# Reshaping a minibinder against a sigma-70 factor

The target is a sigma-70 family RNA polymerase sigma factor from an unclassified Pseudanabaena, possibly a single domain: MIASEQQLKQLVTETCQHPHGSVERQKGLTVLVRLINRSQKLWQDSSTYYEDALQQTWLYFCRNLCEAITAKSAYDSEQSNVITWMNAYLKRRLQDMYIENQQQKQKYAPKQWENNNHTNEIDRAIEHIATPPPSSNLLEQLQKWVEVDRTKILRHTYIRDRTDVNAQILILKRLPPETSWQILAQEFALPVSTLSSFYQRKCIPLLKEFYEKQIVA

The starting design is an 88-residue minibinder: MSSSRRRRRMAQRLMLHLLDMEEDMDSEELEGFYEFLSENGMLEQFNAFMAMASTGRLNPSMFPPVMQLMALLFAFRRFARRRRRRRR

The site is mostly helical. Binder helix 3 lies across target V33, W58 and L59, with polar target residues such as H20, Q26 and N37 nearby. Binder helices 2 and 4 also touch the target.

All structures and changes in binding here are computed by a model that scores predicted interfaces; none is measured. Each candidate is made from, and compared with, the best design so far, called the incumbent.

## Helices 3 and 4

Q: What does L43N+M67E do to the starting design?

A: It scores far below the start, which remains the incumbent. Binder L43 only grazes target H20, G21 and Q26, and binder M67 has no stable target contact. The candidate cannot be placed reliably, so contacts do not explain the drop. Making two hydrophobic positions polar may disturb the binder's own packing.

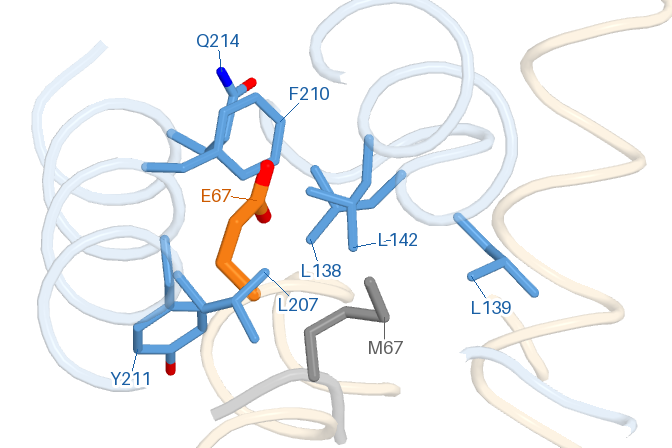
Binder M67E is overlaid on the earlier pose near target L138, L207 and Y211, with the old side chain gray, the new one orange and target residues blue. Throughout, dashed lines are the polar contacts of just the one model drawn; the text counts only contacts that most of the models share.

Q: How does S54D+P65T fare?

A: Predicted affinity rises, and this becomes the incumbent. Binder S54 in helix 3 brushes target V33 and N37, whereas aspartate packs against the valine and hydrogen-bonds to the asparagine. In helix 4, P65T trades packing on target Y211 for light contact with target Q55 and P132. A carboxylate is a good acceptor for an amide and plausibly helps, but the pose moves and neither mutation is tested alone.

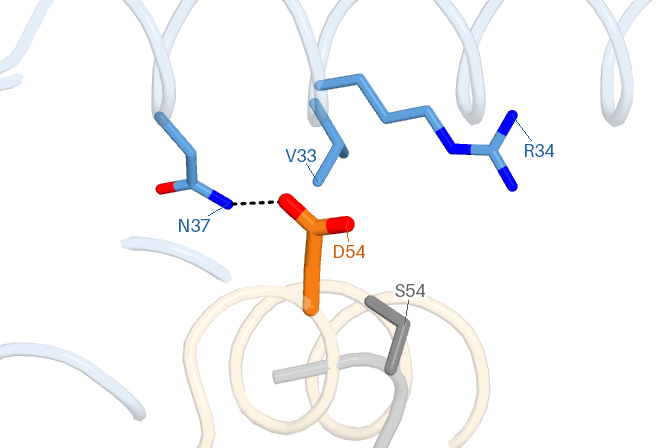
Binder S54D is shown with target V33, R34 and N37.

Q: What follows from A48M+M62G+P64L?

A: The candidate is far inferior by the score. Binder A48 sits against target W58 and L59, while methionine meets target Q55 and L59. In helix 4, M62G gives up target Q55 and P64L gives up target K208. The binder shifts, also losing its E44 hydrogen bond to target H20, perhaps because methionine needs more room than alanine.

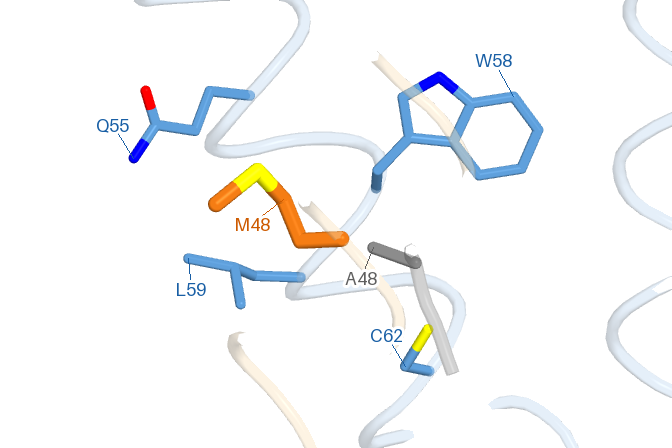
Binder A48M appears beside target Q55, W58, L59 and C62.

## Helix 2 and the ends of helix 3

Q: Where does S27E+T55A rank?

A: It scores above the incumbent and replaces it. Binder position 27, in helix 2, grazes target V23 before and after, and T55A lightens the contact with target N37. The pose changes, but these contacts offer no clear reason for the gain.

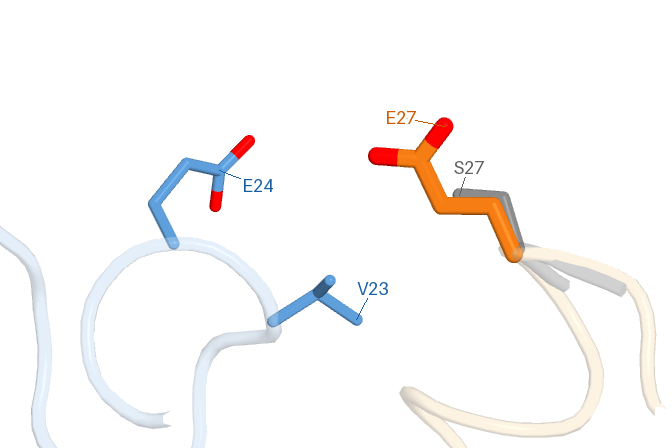
Binder S27E is shown near target V23 and E24, with the old binder laid onto the new pose.

Q: What happens with N40Y+N47W+R57Y?

A: Predicted affinity falls sharply. N40Y exchanges a light touch on target P133 for packing on target L138 and Y211. N47W keeps the hydrogen bond to target Q26 but packs on target Q26 and T30 instead of C62. In the loop after helix 3, R57Y keeps its packing but loses the salt bridge to target E51. Other contacts go as the binder moves, suggesting that the added rings cost more than they supply.

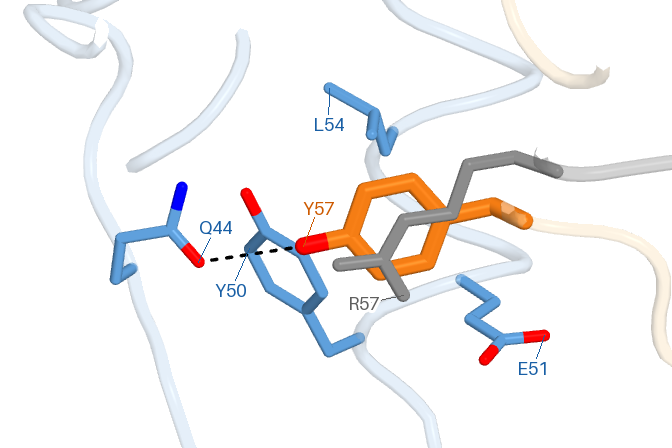
Binder R57Y is drawn with target Q44, Y50, E51 and L54.

Q: How does A48L+R57K compare?

A: It scores below the incumbent. Leucine at binder position 48, like methionine, contacts target Q55 in place of W58. Lysine still packs on target Y50 and E51 but forms no salt bridge, so conserving charge need not conserve an interaction. In the shifted pose, helix 2 gains contacts with target K27 and T30, while hydrogen bonds to target H20 disappear.

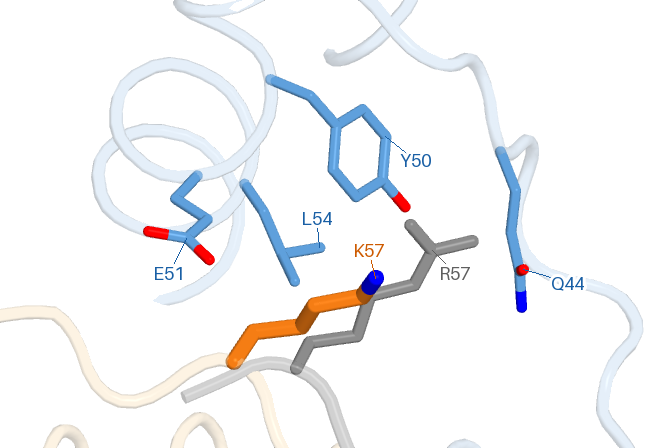
Binder R57K is shown among target Q44, Y50, E51 and L54.

Q: What is the effect of E39R+N40H+R88Q?

A: The score is about level, and the incumbent stays. Binder positions 39 and 88 have no lasting target contact in either form, and N40H loses only a faint touch on target P133. Such marginal involvement probably explains the tolerance.

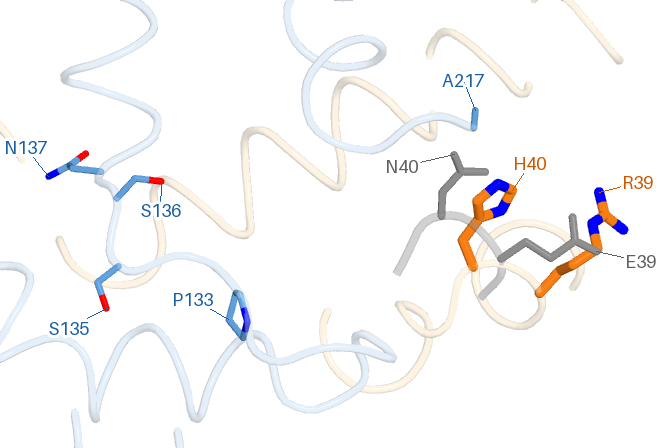
Binder N40H and E39R appear near target P133, S135 and S136.

## The face along target T30, V33 and R34

Q: What does E31A+M50Y+A75E bring?

A: It is superior by the score and becomes the incumbent. Binder M50 has no steady target contact, but tyrosine there packs on target T30 and V33 and hydrogen-bonds to target R34. A ring with a polar tip seems suited to this mixed surface, although the credit cannot be separated from the other mutations. E31A loosens contact with target V23, and binder position 75 stays off the interface. As the pose adjusts, binder L43 settles onto target Q26 and binder M52 leaves target W58.

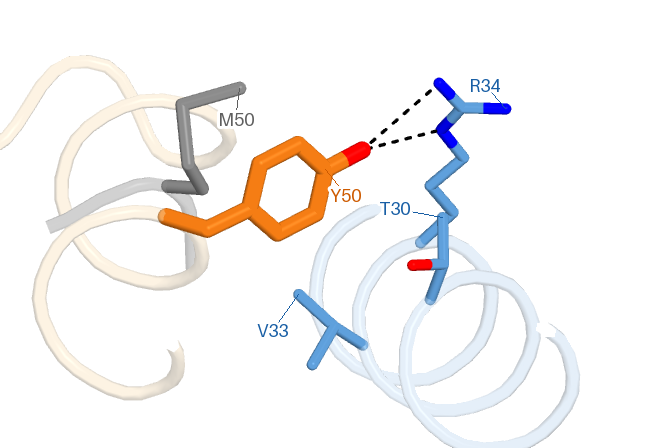
Binder M50Y is drawn beside target T30, V33 and R34.

Q: How does A51M+D54L+A71D turn out?

A: Predicted affinity falls steeply, and no trustworthy pose emerges. In the incumbent, binder A51 nestles against target V33 and W58, binder D54 bonds to target N37 and forms a salt bridge with target R38, and binder A71 rests on target L138. Crowding, lost polar bonds and a charge beside leucine are all possible causes.

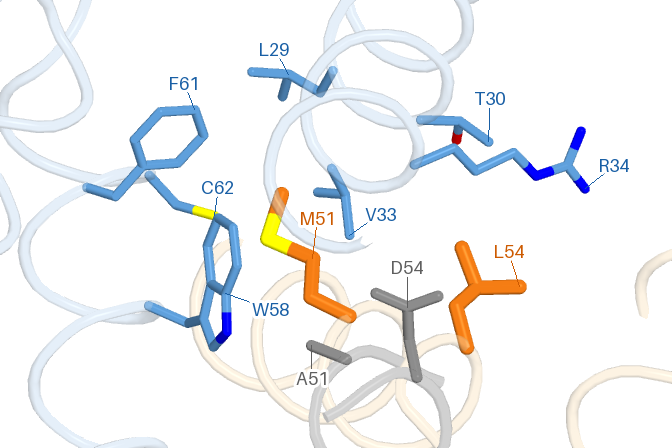
Binder A51M and D54L are shown with target V33, R34 and W58.

Q: What comes of S38I+Y50D+F74K?

A: The candidate is inferior by the score. Y50D reduces the tyrosine's packing and hydrogen bond to a slight touch on target T30, supporting the inference that the ring is useful. S38I firms up contact with target H20, while F74K loses a glancing contact with target Y211.

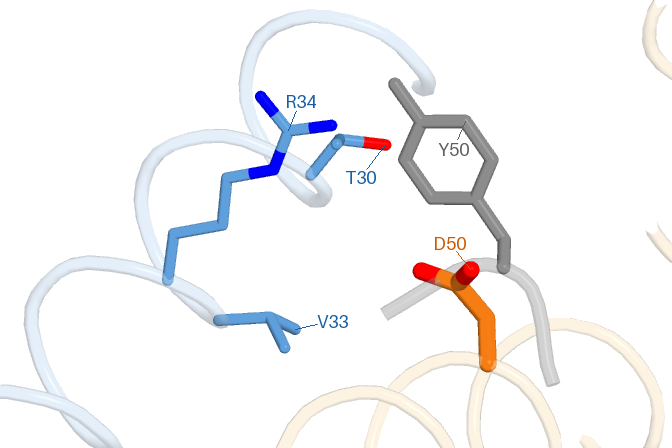
Binder Y50D appears with target T30, V33 and R34.

## Along helix 3 and into helix 4

Q: Where does L43Y+N47Y+P60I land?

A: It scores far below the incumbent. L43Y extends packing from target Q26 to H20, G21 and L29. N47Y leaves target C62 but adds hydrogen bonds to target T30 and the Q26 backbone, and P60I reaches target I204 as well as Q200. These richer contacts, in a shifted pose, do not explain the loss.

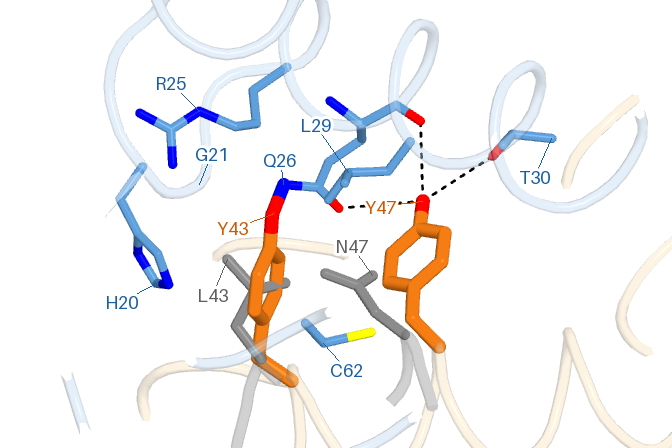
Binder N47Y and L43Y are drawn among target H20, Q26, L29 and T30.

Q: What does E44F+P60L+M62T do?

A: Predicted affinity falls. Phenylalanine preserves binder E44's packing on target C62 and R63 but cannot reproduce its hydrogen bond to target H20. P60L loses target Q200, M62T only skims target Q55, and helix 4 also loses packing on target I204 and L138. Either region could be responsible.

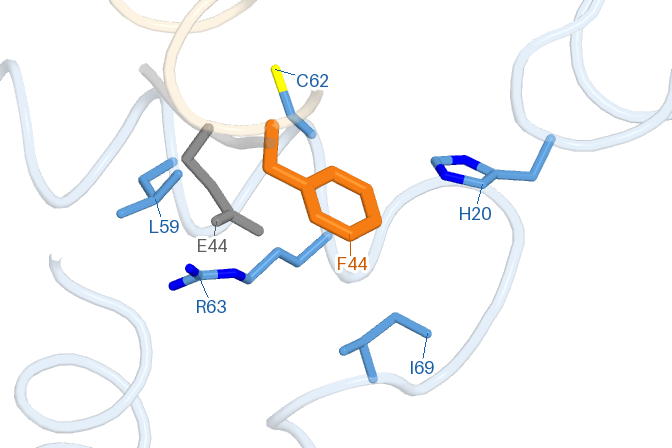
Binder E44F is shown near target H20, C62 and R63.

Q: How does D54V+F76Y score?

A: It scores below the incumbent. Valine only brushes target V33, R34 and N37, forfeiting aspartate's hydrogen bond to target N37 and salt bridge to target R38. Binder position 76 has no steady target contact either way, so the missing carboxylate is the likelier cause.

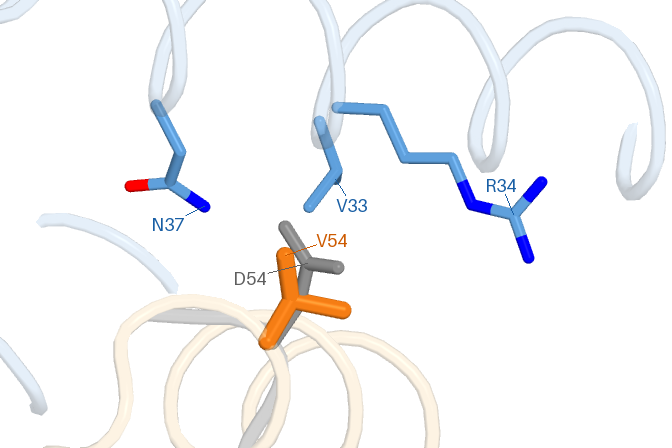
Binder D54V appears with target V33, R34 and N37, with the old binder laid onto the new pose.

Q: What results from A48P+A51R?

A: It is far inferior by the score, with no dependable pose. Both binder alanines lie against target W58 in the incumbent, and the backbone of binder A51 hydrogen-bonds to target N37. Proline may distort helix 3, and arginine is probably too long for the space.

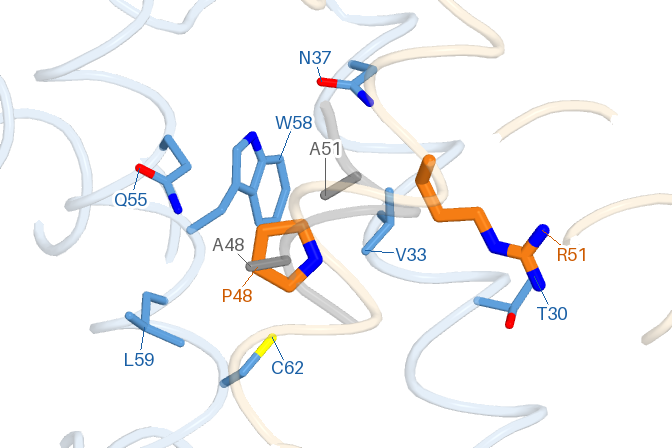
Binder A48P and A51R are overlaid on the earlier pose beside target V33, N37, W58 and L59.

Q: How does M52Y+Q68F fare?

A: Predicted affinity falls by a wide margin. M52Y keeps target L54 and Q55, exchanges target E51 for W58, and hydrogen-bonds to the target Q55 backbone. Q68F moves from target P176 to L138, L139 and L142. The pose shifts and binder L43 loses its packing on target Q26, but the contacts leave so large a drop unexplained.

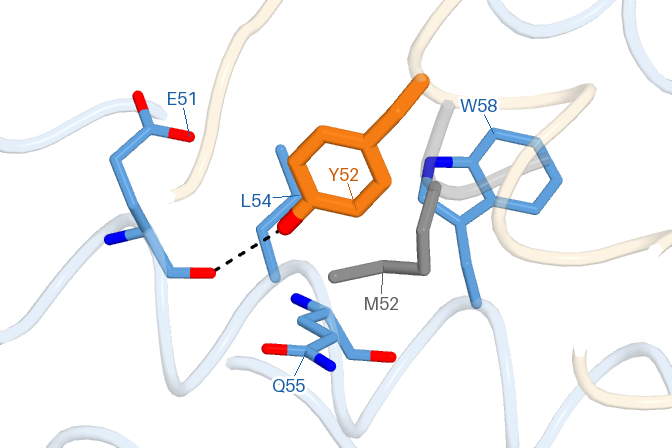
Binder M52Y is drawn with target E51, L54, Q55 and W58.

## The whole interface

The best design carries S27E+E31A+M50Y+S54D+T55A+P65T+A75E. It scores far above the start, and its interface is predicted with confidence.

Its sequence is: MSSSRRRRRMAQRLMLHLLDMEEDMDEEELAGFYEFLSENGMLEQFNAFYAMADAGRLNPSMFPTVMQLMALLFEFRRFARRRRRRRR

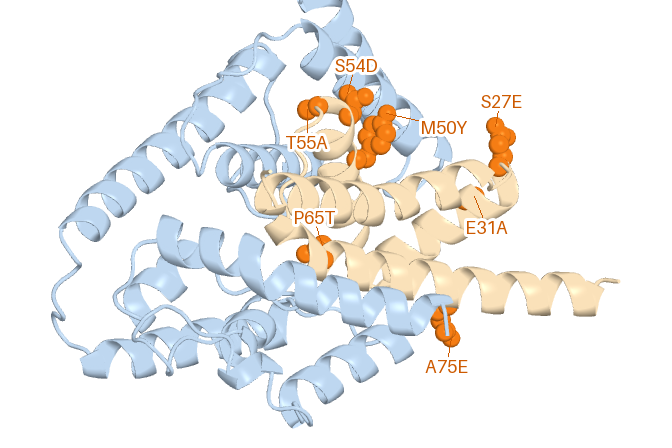
The final complex shows the target in pale blue, the binder in pale orange and side chains that differ from the start as orange spheres.

The predictions favor an interface centered on binder helix 3, though every candidate combines mutations, so preferences at single positions are inferences. Small binder side chains, A48 and A51, fit against target W58. Tyrosine at binder position 50 covers target T30 and V33 and bonds to target R34, while aspartate at binder position 54 engages target N37 and R38.

Around this center, the favored design keeps polar pairings: binder E44 with target H20, binder N47 with target Q26, and binder R57 with target E51. Binder E27 also forms a salt bridge with target K27. Nonpolar support comes from binder M52 and M62 on target Q55, binder F63 on target I204, and binder A71 on target L138.

The predictions argue against larger residues at binder positions 48 and 51, aromatic rings at 47, hydrophobic replacements at 54 and, more tentatively, charges on helix 4's nonpolar face. Extra contacts alone are no guarantee of higher predicted affinity.